The target is the potassium/proton antiporter regulatory subunit of the CPA2 family, or possibly one domain of it.

Target sequence: MHFKETDLPGIGRKYWLHTRSGEHLVIVVHNDERRDLFHMESGDQAEDLGDMVSLVTLDDDEARAVAAIVGGMTYKPQFQNEREVMLEGLLIEWLRIEPHAACIGKTIGEMNIRQVTGVAILAAVDKEKQKQFNPGPEYVFTSGATIVVAGERDQLKQLKQWLTDGRM

Starting binder sequence: SPSPEQRALLKQILRAVKKDYRNVSFRIVTLAEELGKASGARAKELKQAIKEAQEEQKILQAIIRALKRMLAN

The predicted pose of the binder on its target:
């Protein structure tokens, strides 16, 4: 058993452990002190990496706690007040496509939604309750459909105007 | 607050976005490892691909946070 270490230019450092039980753990220590823990399947050969099973991302404090626990050291829980500075973040909205909206009959790609507005469309539900997750550029807007979108407040305002009027 | 039907949909969306986040996170590692072995025009291509993947990762993370916030209500 041996760690393989690889420099990741501009990102951090990769550590690869192939355990004696035959598992692959890939740990990336980022320059910003985040840690990614990838659990990987074996590839065609036991010593090769295959598909990713899971990812856990830890901040520096969480990584230190995990290291203490895994290393058999005393774990001391810390109370942390999650004090967030309220920065403008993404909002999730449900937008119904009104019968006279300019977008009806056009696709996500034709409206160029992400480029024009910055908004991500996460799902679409038609009036028959059929759902499409992460609809592609070929998705056609229909009357009475509802879309679930993510964006900043100003972006969502722009999206509503774009879908309704075809203008910004 | 989301309805029970809306909550179910939001949970499905969250699962899909988390999958995309995991995939892009590993893609950044793969590209960066390849960058360490590259030079010239290929290195320039890889730096650009990493930058684009990092932007996608940040967007996916922000979406995950927003979805979790909405589901907590």
């Amino acid at each position: 058993m041996h760690f393989k270490e690889t420099d990741l230019p501009g990102i951090g450092r990769k550590y690869w452990l192939h355990t004696r039980s035959g598992e692959h753990l890939v740990i990336v220590v980022h320059n910003d002190e985040r840690r990614d823990l990838f659990h990987m399947e074996s590839g065609d050969q036991a010593e090769d990496l295959g598909d990713m099973v899971s990812l856990v991302t830890l901040d520096d404090d969480e990584a230190r706690a995990v290291a203490a626990i895994v290393g058999g050291m005393t774990y001391k829980p810390q109370f942390q007040n999650e004090r967030e500075v309220m920065l403008e973040g993404l909002l999730i909205e449900w937008l119904r496509i009104e019968p006279h909206a300019a977008c009806i009959g056009k696709t996500i790609g034709e409206m160029n939604i992400r480029q024009v507005t910055g908004v991500a469309i996460l799902a679409a539900v038609d009036k028959e309750k059929q759902k499409q997750f992460n609809p592609g550029p070929e998705y056609v807007f229909t009357s009475g459909a509802t879309i679930v979108v993510a964006g900043e407040r100003d972006q969502l305002k722009q999206l509503k105007q774009w879908l309704t009027d075809g203008r910004m | 607050s989301p309805s029970p039907e809306q909550r179910a949909l939001l949970k499905q969306i969250l699962r899909a976005v988390k999958k995309d986040y995991r995939n892009v996170s590993f893609r950044i590692v793969t590209l960066a490892e390849e960058l360490g072995k590259a030079s010239g025009a290929r290195a320039k291509e890889l730096k650009q691909a990493i930058k684009e993947a990092q932007e996608e990762q940040k967007i996916l993370q922000a979406i995950i946070r927003a979805l979790k916030r909405m589901l907590a209500n």

All structures and binding effects described here were predicted from computer models of the interface rather than measured.

## Variant 1

F26L + L35F + A62F was predicted to be harmless, with no gain over the starting design. In the binder's first helix, L26 kept the phenylalanine's contacts with target F38 and M40, while F35 rested more fully against target P9. In the second helix, F62 only grazed target L87 and L90, although alanine had fitted against L90. The starting design remained the incumbent, the best design so far.

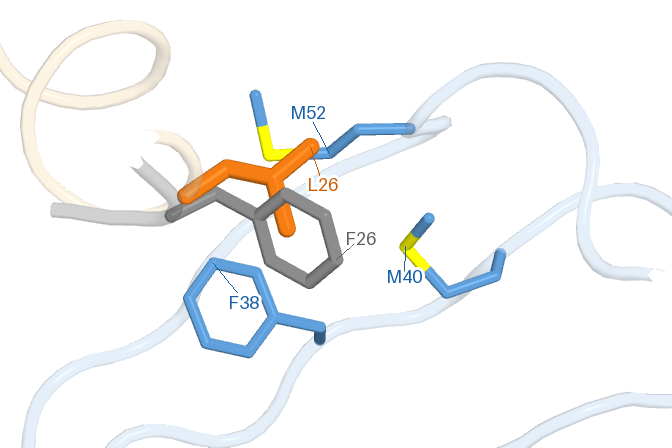
F26L is shown near target F38, M40 and M52, with the old side chain gray, the new one orange and target residues blue. These views use one predicted model apiece and draw its polar contacts as dashes; the text counts only contacts that most of the models share.

## Variant 2

I13M + F26W + R69Y was predicted to be helpful and became the incumbent. M13 occupied the same hydrophobic patch as isoleucine, formed by target L122, A123, F133 and V148. The larger ring of W26 reached beyond target F38 and M40 to V26 and L49. Y69 exchanged arginine's hydrogen bond to the target L90 backbone for contact with L87. Broader nonpolar coverage may explain the gain, though no substitution was tested alone.

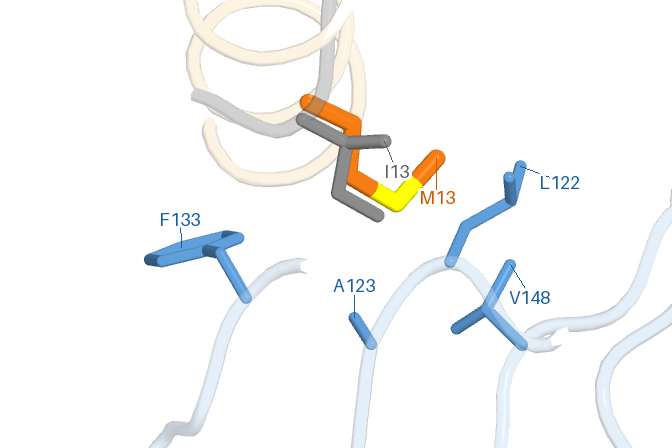
I13M is shown with target L122, A123, F133 and V148.

## Variant 3

The pair V17F + I63Y was predicted to be neutral and was not kept. Binder V17 had lacked a stable partner, whereas F17 reached target L122 and N134. Y63 preserved isoleucine's contact with target L122, added A120 and hydrogen-bonded to R114. Binder D20, however, lost its hydrogen bond to target N134, which may have offset these additions.

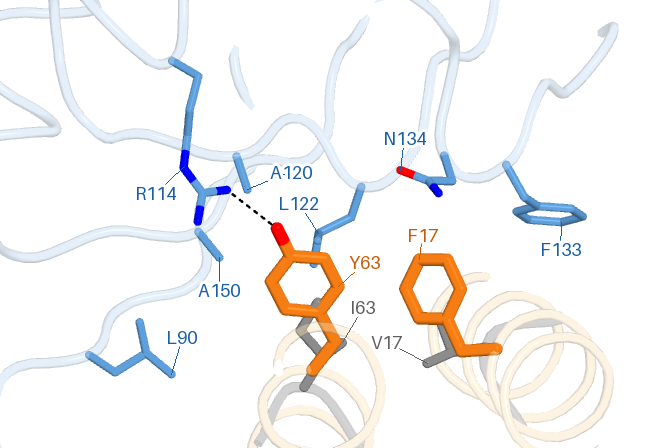
V17F and I63Y are shown with target residues including R114, A120, L122 and N134.

## Variant 4

A16Y + I59D + K68E + M70K, predicted to be helpful, supplied the next incumbent. Y16 lay against target F133, where alanine had made no lasting contact. D59 replaced a marginal hydrophobic contact with a salt bridge to target R114, a natural partner for a carboxylate. Position 68 had no steady partner before or after, and K70 retained methionine's contact with target I92 but not W94. The new ring and charge pair were plausible contributors.

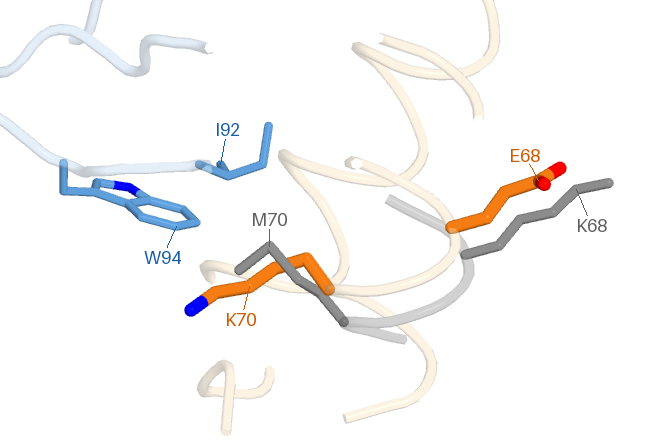
M70K and K68E are shown with target I92 and W94.

## Variant 5

No appreciable change was predicted for M13I + N23D + L67I, so the incumbent stood. I13 covered the same target patch as methionine, suggesting that either side chain suited it. Position 23 still only brushed target M52, and I67 kept target I92 while losing L122. Binder L9 also slipped off target W94 without an evident net cost.

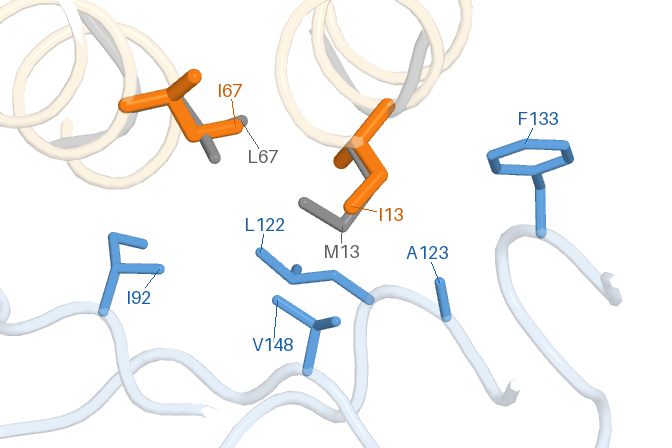
M13I and L67I are shown with target I92, L122, A123, F133 and V148.

## Variant 6

Q12E + K47R was predicted to be harmless but offered no advantage and was set aside. E12 leaned on target F133 as the similarly shaped glutamine had, and its charge found no partner. Neither lysine nor arginine at binder position 47 engaged the target consistently.

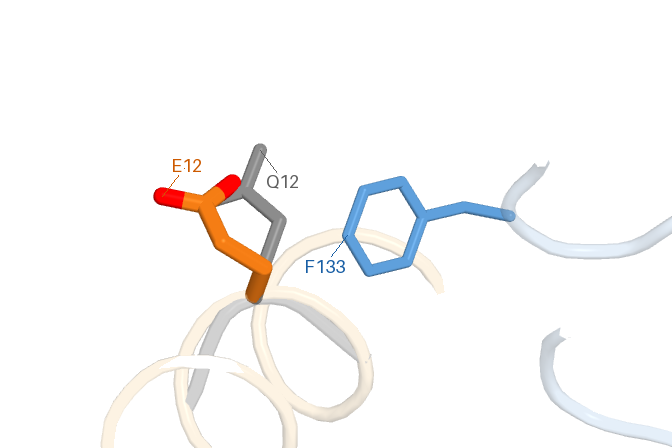
Q12E is shown beside target F133.

## Variant 7

M13E + G36I + D59E was predicted to be neutral, leaving the incumbent in place. E13 kept methionine's contacts with target L122 and F133 but lost A123 and V148. I36 met target P9 more fully than glycine had, and E59 maintained the salt bridge to target R114. The added contact at P9 may have compensated for poorer coverage of the hydrophobic patch.

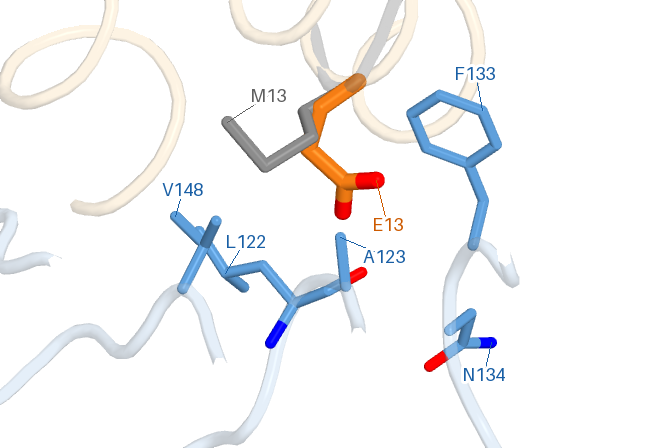
M13E is shown with target L122, A123, F133, N134 and V148.

## Variant 8

The combination M13R + I28E + K70H was predicted to be harmless overall and was not adopted. R13 disengaged from the hydrophobic patch, and H70 lost target I92. E28 still touched target I11 and formed a salt bridge with R34, although it also approached the like-charged D36. The contacts did not readily explain why such losses were tolerated.

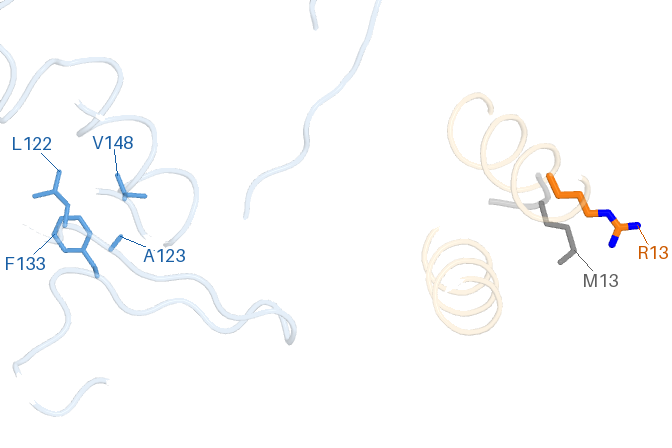
M13R is shown with target L122, A123, F133 and V148.

## Variant 9

L10F + Y21E + E33R was predicted to be very harmful and was discarded. In the incumbent, L10 had touched target W94, Y21 had contacted target L55 and hydrogen-bonded to T57, and E33 had lain against target T6 while pairing with K14. The variant could not be placed reliably on the target, so its contacts were unknown. Disturbing several separate sites at once may have been too much.

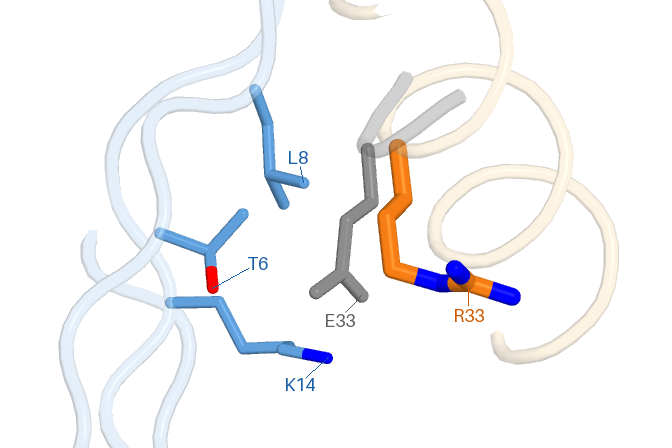
E33R is shown with target T6, L8 and K14.

## Variant 10

Q12E + Y16A + D59N was predicted to make little difference and was not retained. E12 stayed against target F133 and this time formed a salt bridge with K131. A16 gave up the tyrosine's contact with F133, while N59 held target R114 through a hydrogen bond instead of a salt bridge. The new charge pair may have balanced these concessions.

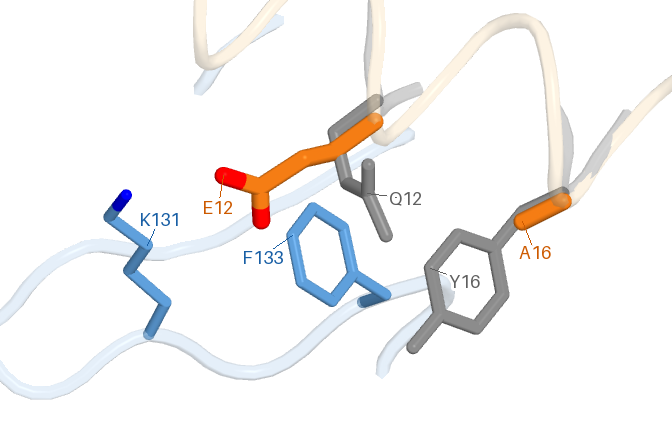
Q12E and Y16A are shown with target K131 and F133.

## Variant 11

V17F + I63Y, the pair from variant 3, was now predicted to be very helpful and became the incumbent. F17 again reached target L122 and N134, which valine had not. Y63 extended isoleucine's contact with target L122 to L90 and A120, and hydrogen-bonded to R114. Elsewhere, binder Y16 gained target N134, E5 paired with target K129, and Q12 hydrogen-bonded to target K131.

The background differed from the earlier attempt only by the substitutions of variant 4. Perhaps Y16 and D59, which shared target partners with the new rings, helped them settle. A substitution's value can depend on its neighbors.

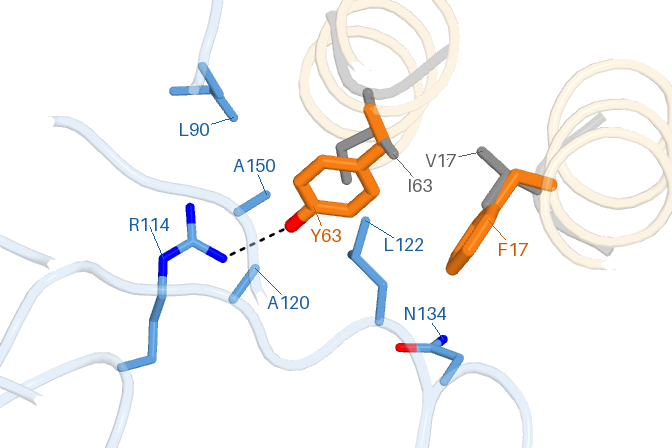
V17F and I63Y are shown with target L90, R114, A120, L122, N134 and A150.

## Variant 12

L9M + M13N was predicted to be harmful and was rejected. L9 had contacted target W94, K131 and F133, and M13 had covered the adjoining patch, but neither replacement held a steady contact. The binder shifted, with Q6 and L10 leaving target W94 and E5 losing target K129. Because charged residues had been tolerated at position 13, polarity alone was an unlikely explanation; losing both anchors together may have mattered more.

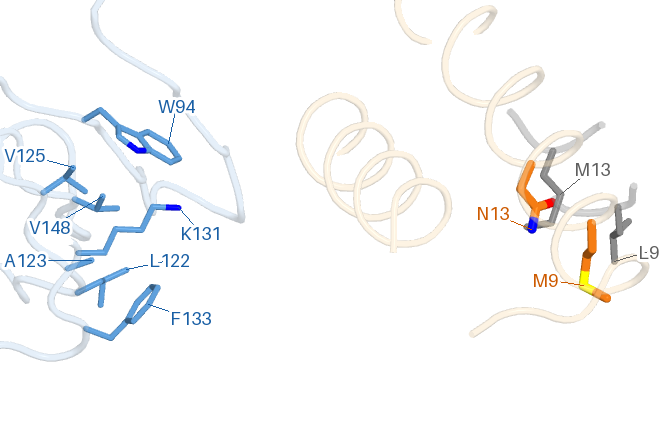
L9M and M13N are shown with target residues including W94, L122, K131 and F133.

## Variant 13

A strongly harmful effect was predicted for E5Q + Q6W, and the incumbent was kept. Removing the charge at binder position 5 abolished the salt bridge to target K129. W6 touched target W94, as glutamine had, but binder L9 lost that contact. The large ring may have crowded its neighbor, although its effect could not be separated from that of the missing charge.

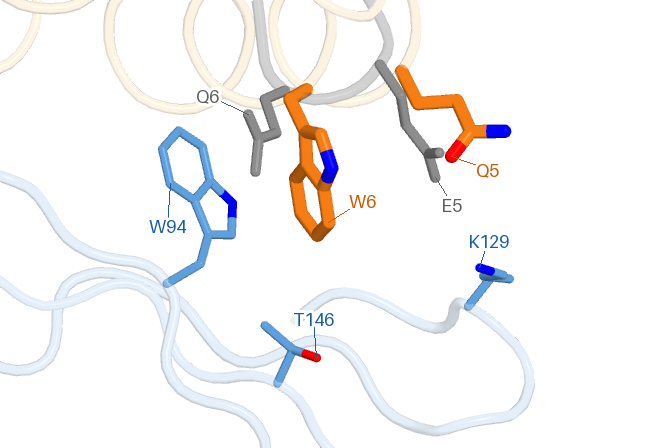
E5Q and Q6W are shown with target W94, K129 and T146.

## Variant 14

E33K + R65H was predicted to be helpful and was carried forward. K33 lost glutamate's contact with target T6 and replaced the salt bridge to K14 with a potentially repulsive like-charge pair. H65, unlike the unengaged arginine, nestled against target M86 and hydrogen-bonded to the L87 backbone. Binder Y69 also settled along target M86, L87 and E88. The improved fit at this loop probably outweighed the charge mismatch.

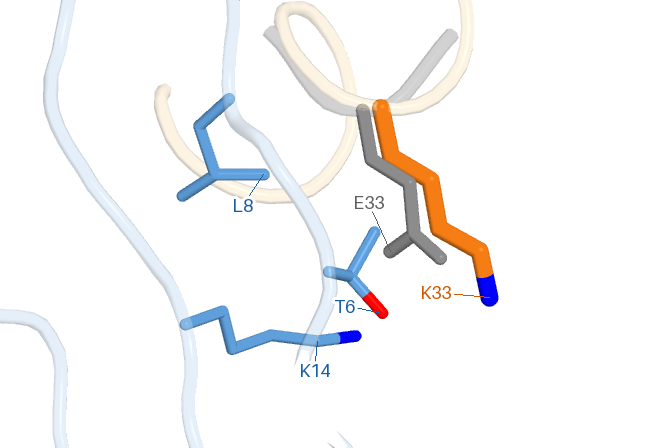
E33K is shown with target T6, L8 and K14.

## Variant 15

Q6Y + A32F was predicted to be very harmful and was dropped. Y6 kept glutamine's contact with target W94, but F32 found no stable partner where alanine had fitted against target L8. The binder moved, separating its R22 from target S54 and L55, and its W26 from target V26. Position 32 may have lacked room for a ring, though this was also another unfavorable variant with an aromatic residue at position 6.

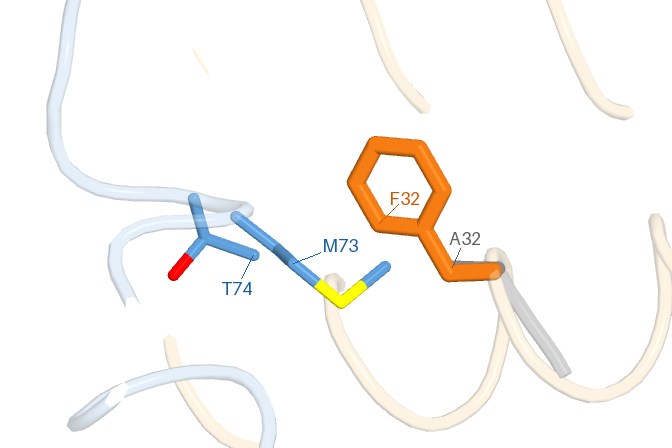
A32F is shown near target M73 and T74, with the old binder laid onto the new pose.

## Variant 16

L9D + Q12E + N23L + H65L, predicted to be strongly harmful, did not replace the incumbent. D9 and E12 both formed salt bridges with target K131, but D9 surrendered leucine's contacts with W94 and F133. L23, like asparagine, merely skimmed target M52. L65 lost histidine's hold on target M86 and L87, and binder Y69 lost target L87 and E88. The added charge pairs apparently could not compensate for weaker packing in both helices.

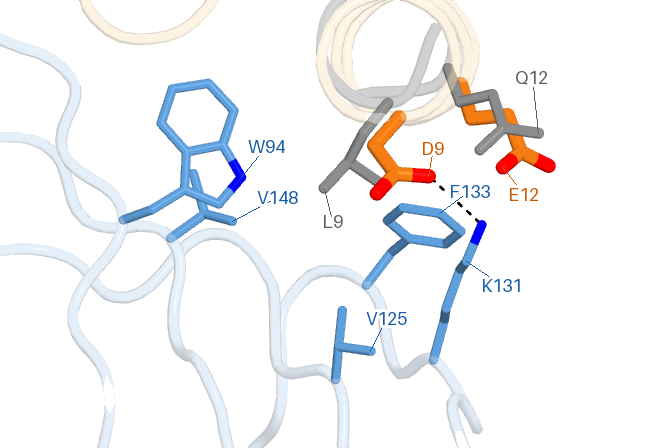
L9D and Q12E are shown with target W94, V125, K131, F133 and V148.

## Variant 17

Q12E + K33E + Q57E was predicted to be helpful and became the incumbent. E12 turned a hydrogen bond with target K131 into a salt bridge while staying against F133. E33 restored the contact with target T6 and the salt bridge to K14. Binder E57 paired with target R34, which glutamine had scarcely reached. Binder Y21 and S25 also gained hydrogen bonds to R34, and S25 to target D36. Each new acid faced a basic residue while the hydrophobic anchors remained, a plausible basis for the gain.

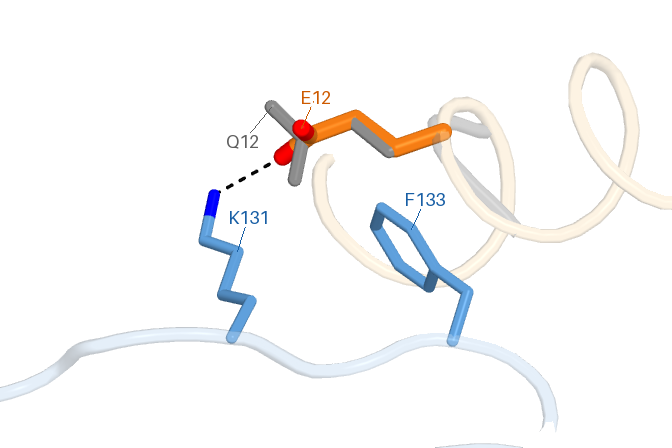
Q12E is shown with target K131 and F133.

## Variant 18

M13F + E57D was predicted to be very harmful and was not kept. F13 retained target A123, F133 and V148 but lost L122. Nearby, binder L9 lost target W94 and F133, and Y16 lost target N134. Since the shorter D57 preserved the salt bridge to target R34, disruption by the rigid ring was the likelier cause, although it was not isolated.

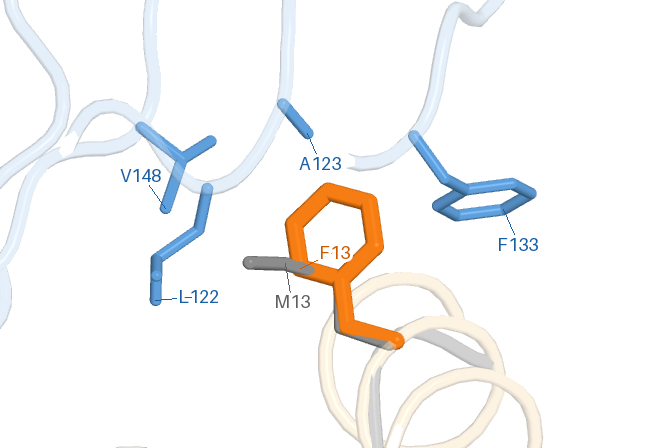
M13F is shown with target L122, A123, F133 and V148.

## The resulting design

Variant 17 was the best design overall, with a confidently modelled interface and predicted binding far better than that of the starting design. It carried Q12E + I13M + A16Y + V17F + F26W + Q57E + I59D + I63Y + R65H + K68E + R69Y + M70K, with position 33 returned to glutamate.

Final binder sequence: SPSPEQRALLKEMLRYFKKDYRNVSWRIVTLAEELGKASGARAKELKQAIKEAQEEEKDLQAYIHALEYKLAN

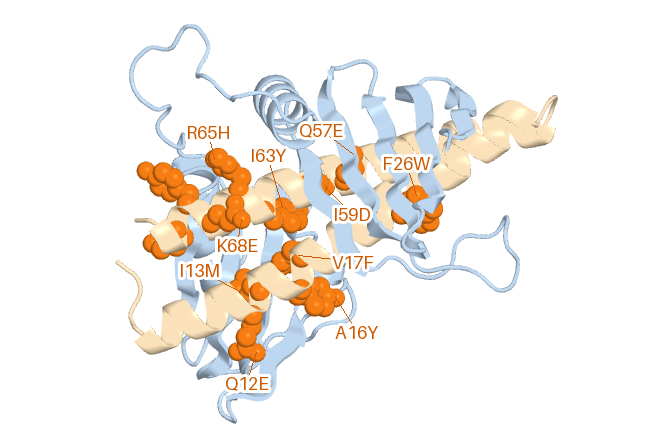
The final complex is shown with the target pale blue, the binder pale orange and side chains that differ from the start as orange spheres.

## What the predictions favored

The predictions favored hydrophobic coverage of the target's strands around W94, L122 and F133. On the binder, this meant leucine at positions 9 and 10, methionine or isoleucine at 13, and aromatic residues at 16, 17 and 63, with Y63 also bonding to target R114. Farther along the first helix, Y21 met target L55 and T57, W26 covered the region around target F38 and M40, and the small A32 fitted against target L8 and I11. In the second helix, H65 and Y69 suited the target loop from M86 to E88.

Around these contacts, the models favored acids at binder positions 5, 12, 33, 57 and 59, facing target K129, K131, K14, R34 and R114, respectively. Those at 33 and 59 could be replaced when other contacts were gained.

The changes to avoid, all judged in combinations, were aromatic residues at binder positions 6, 13 and 32, replacement of L9, removal of the charge at position 5, and simultaneous disruption of L10, Y21 and E33. Salt bridges appeared most useful when they supplemented the hydrophobic contacts and left them intact.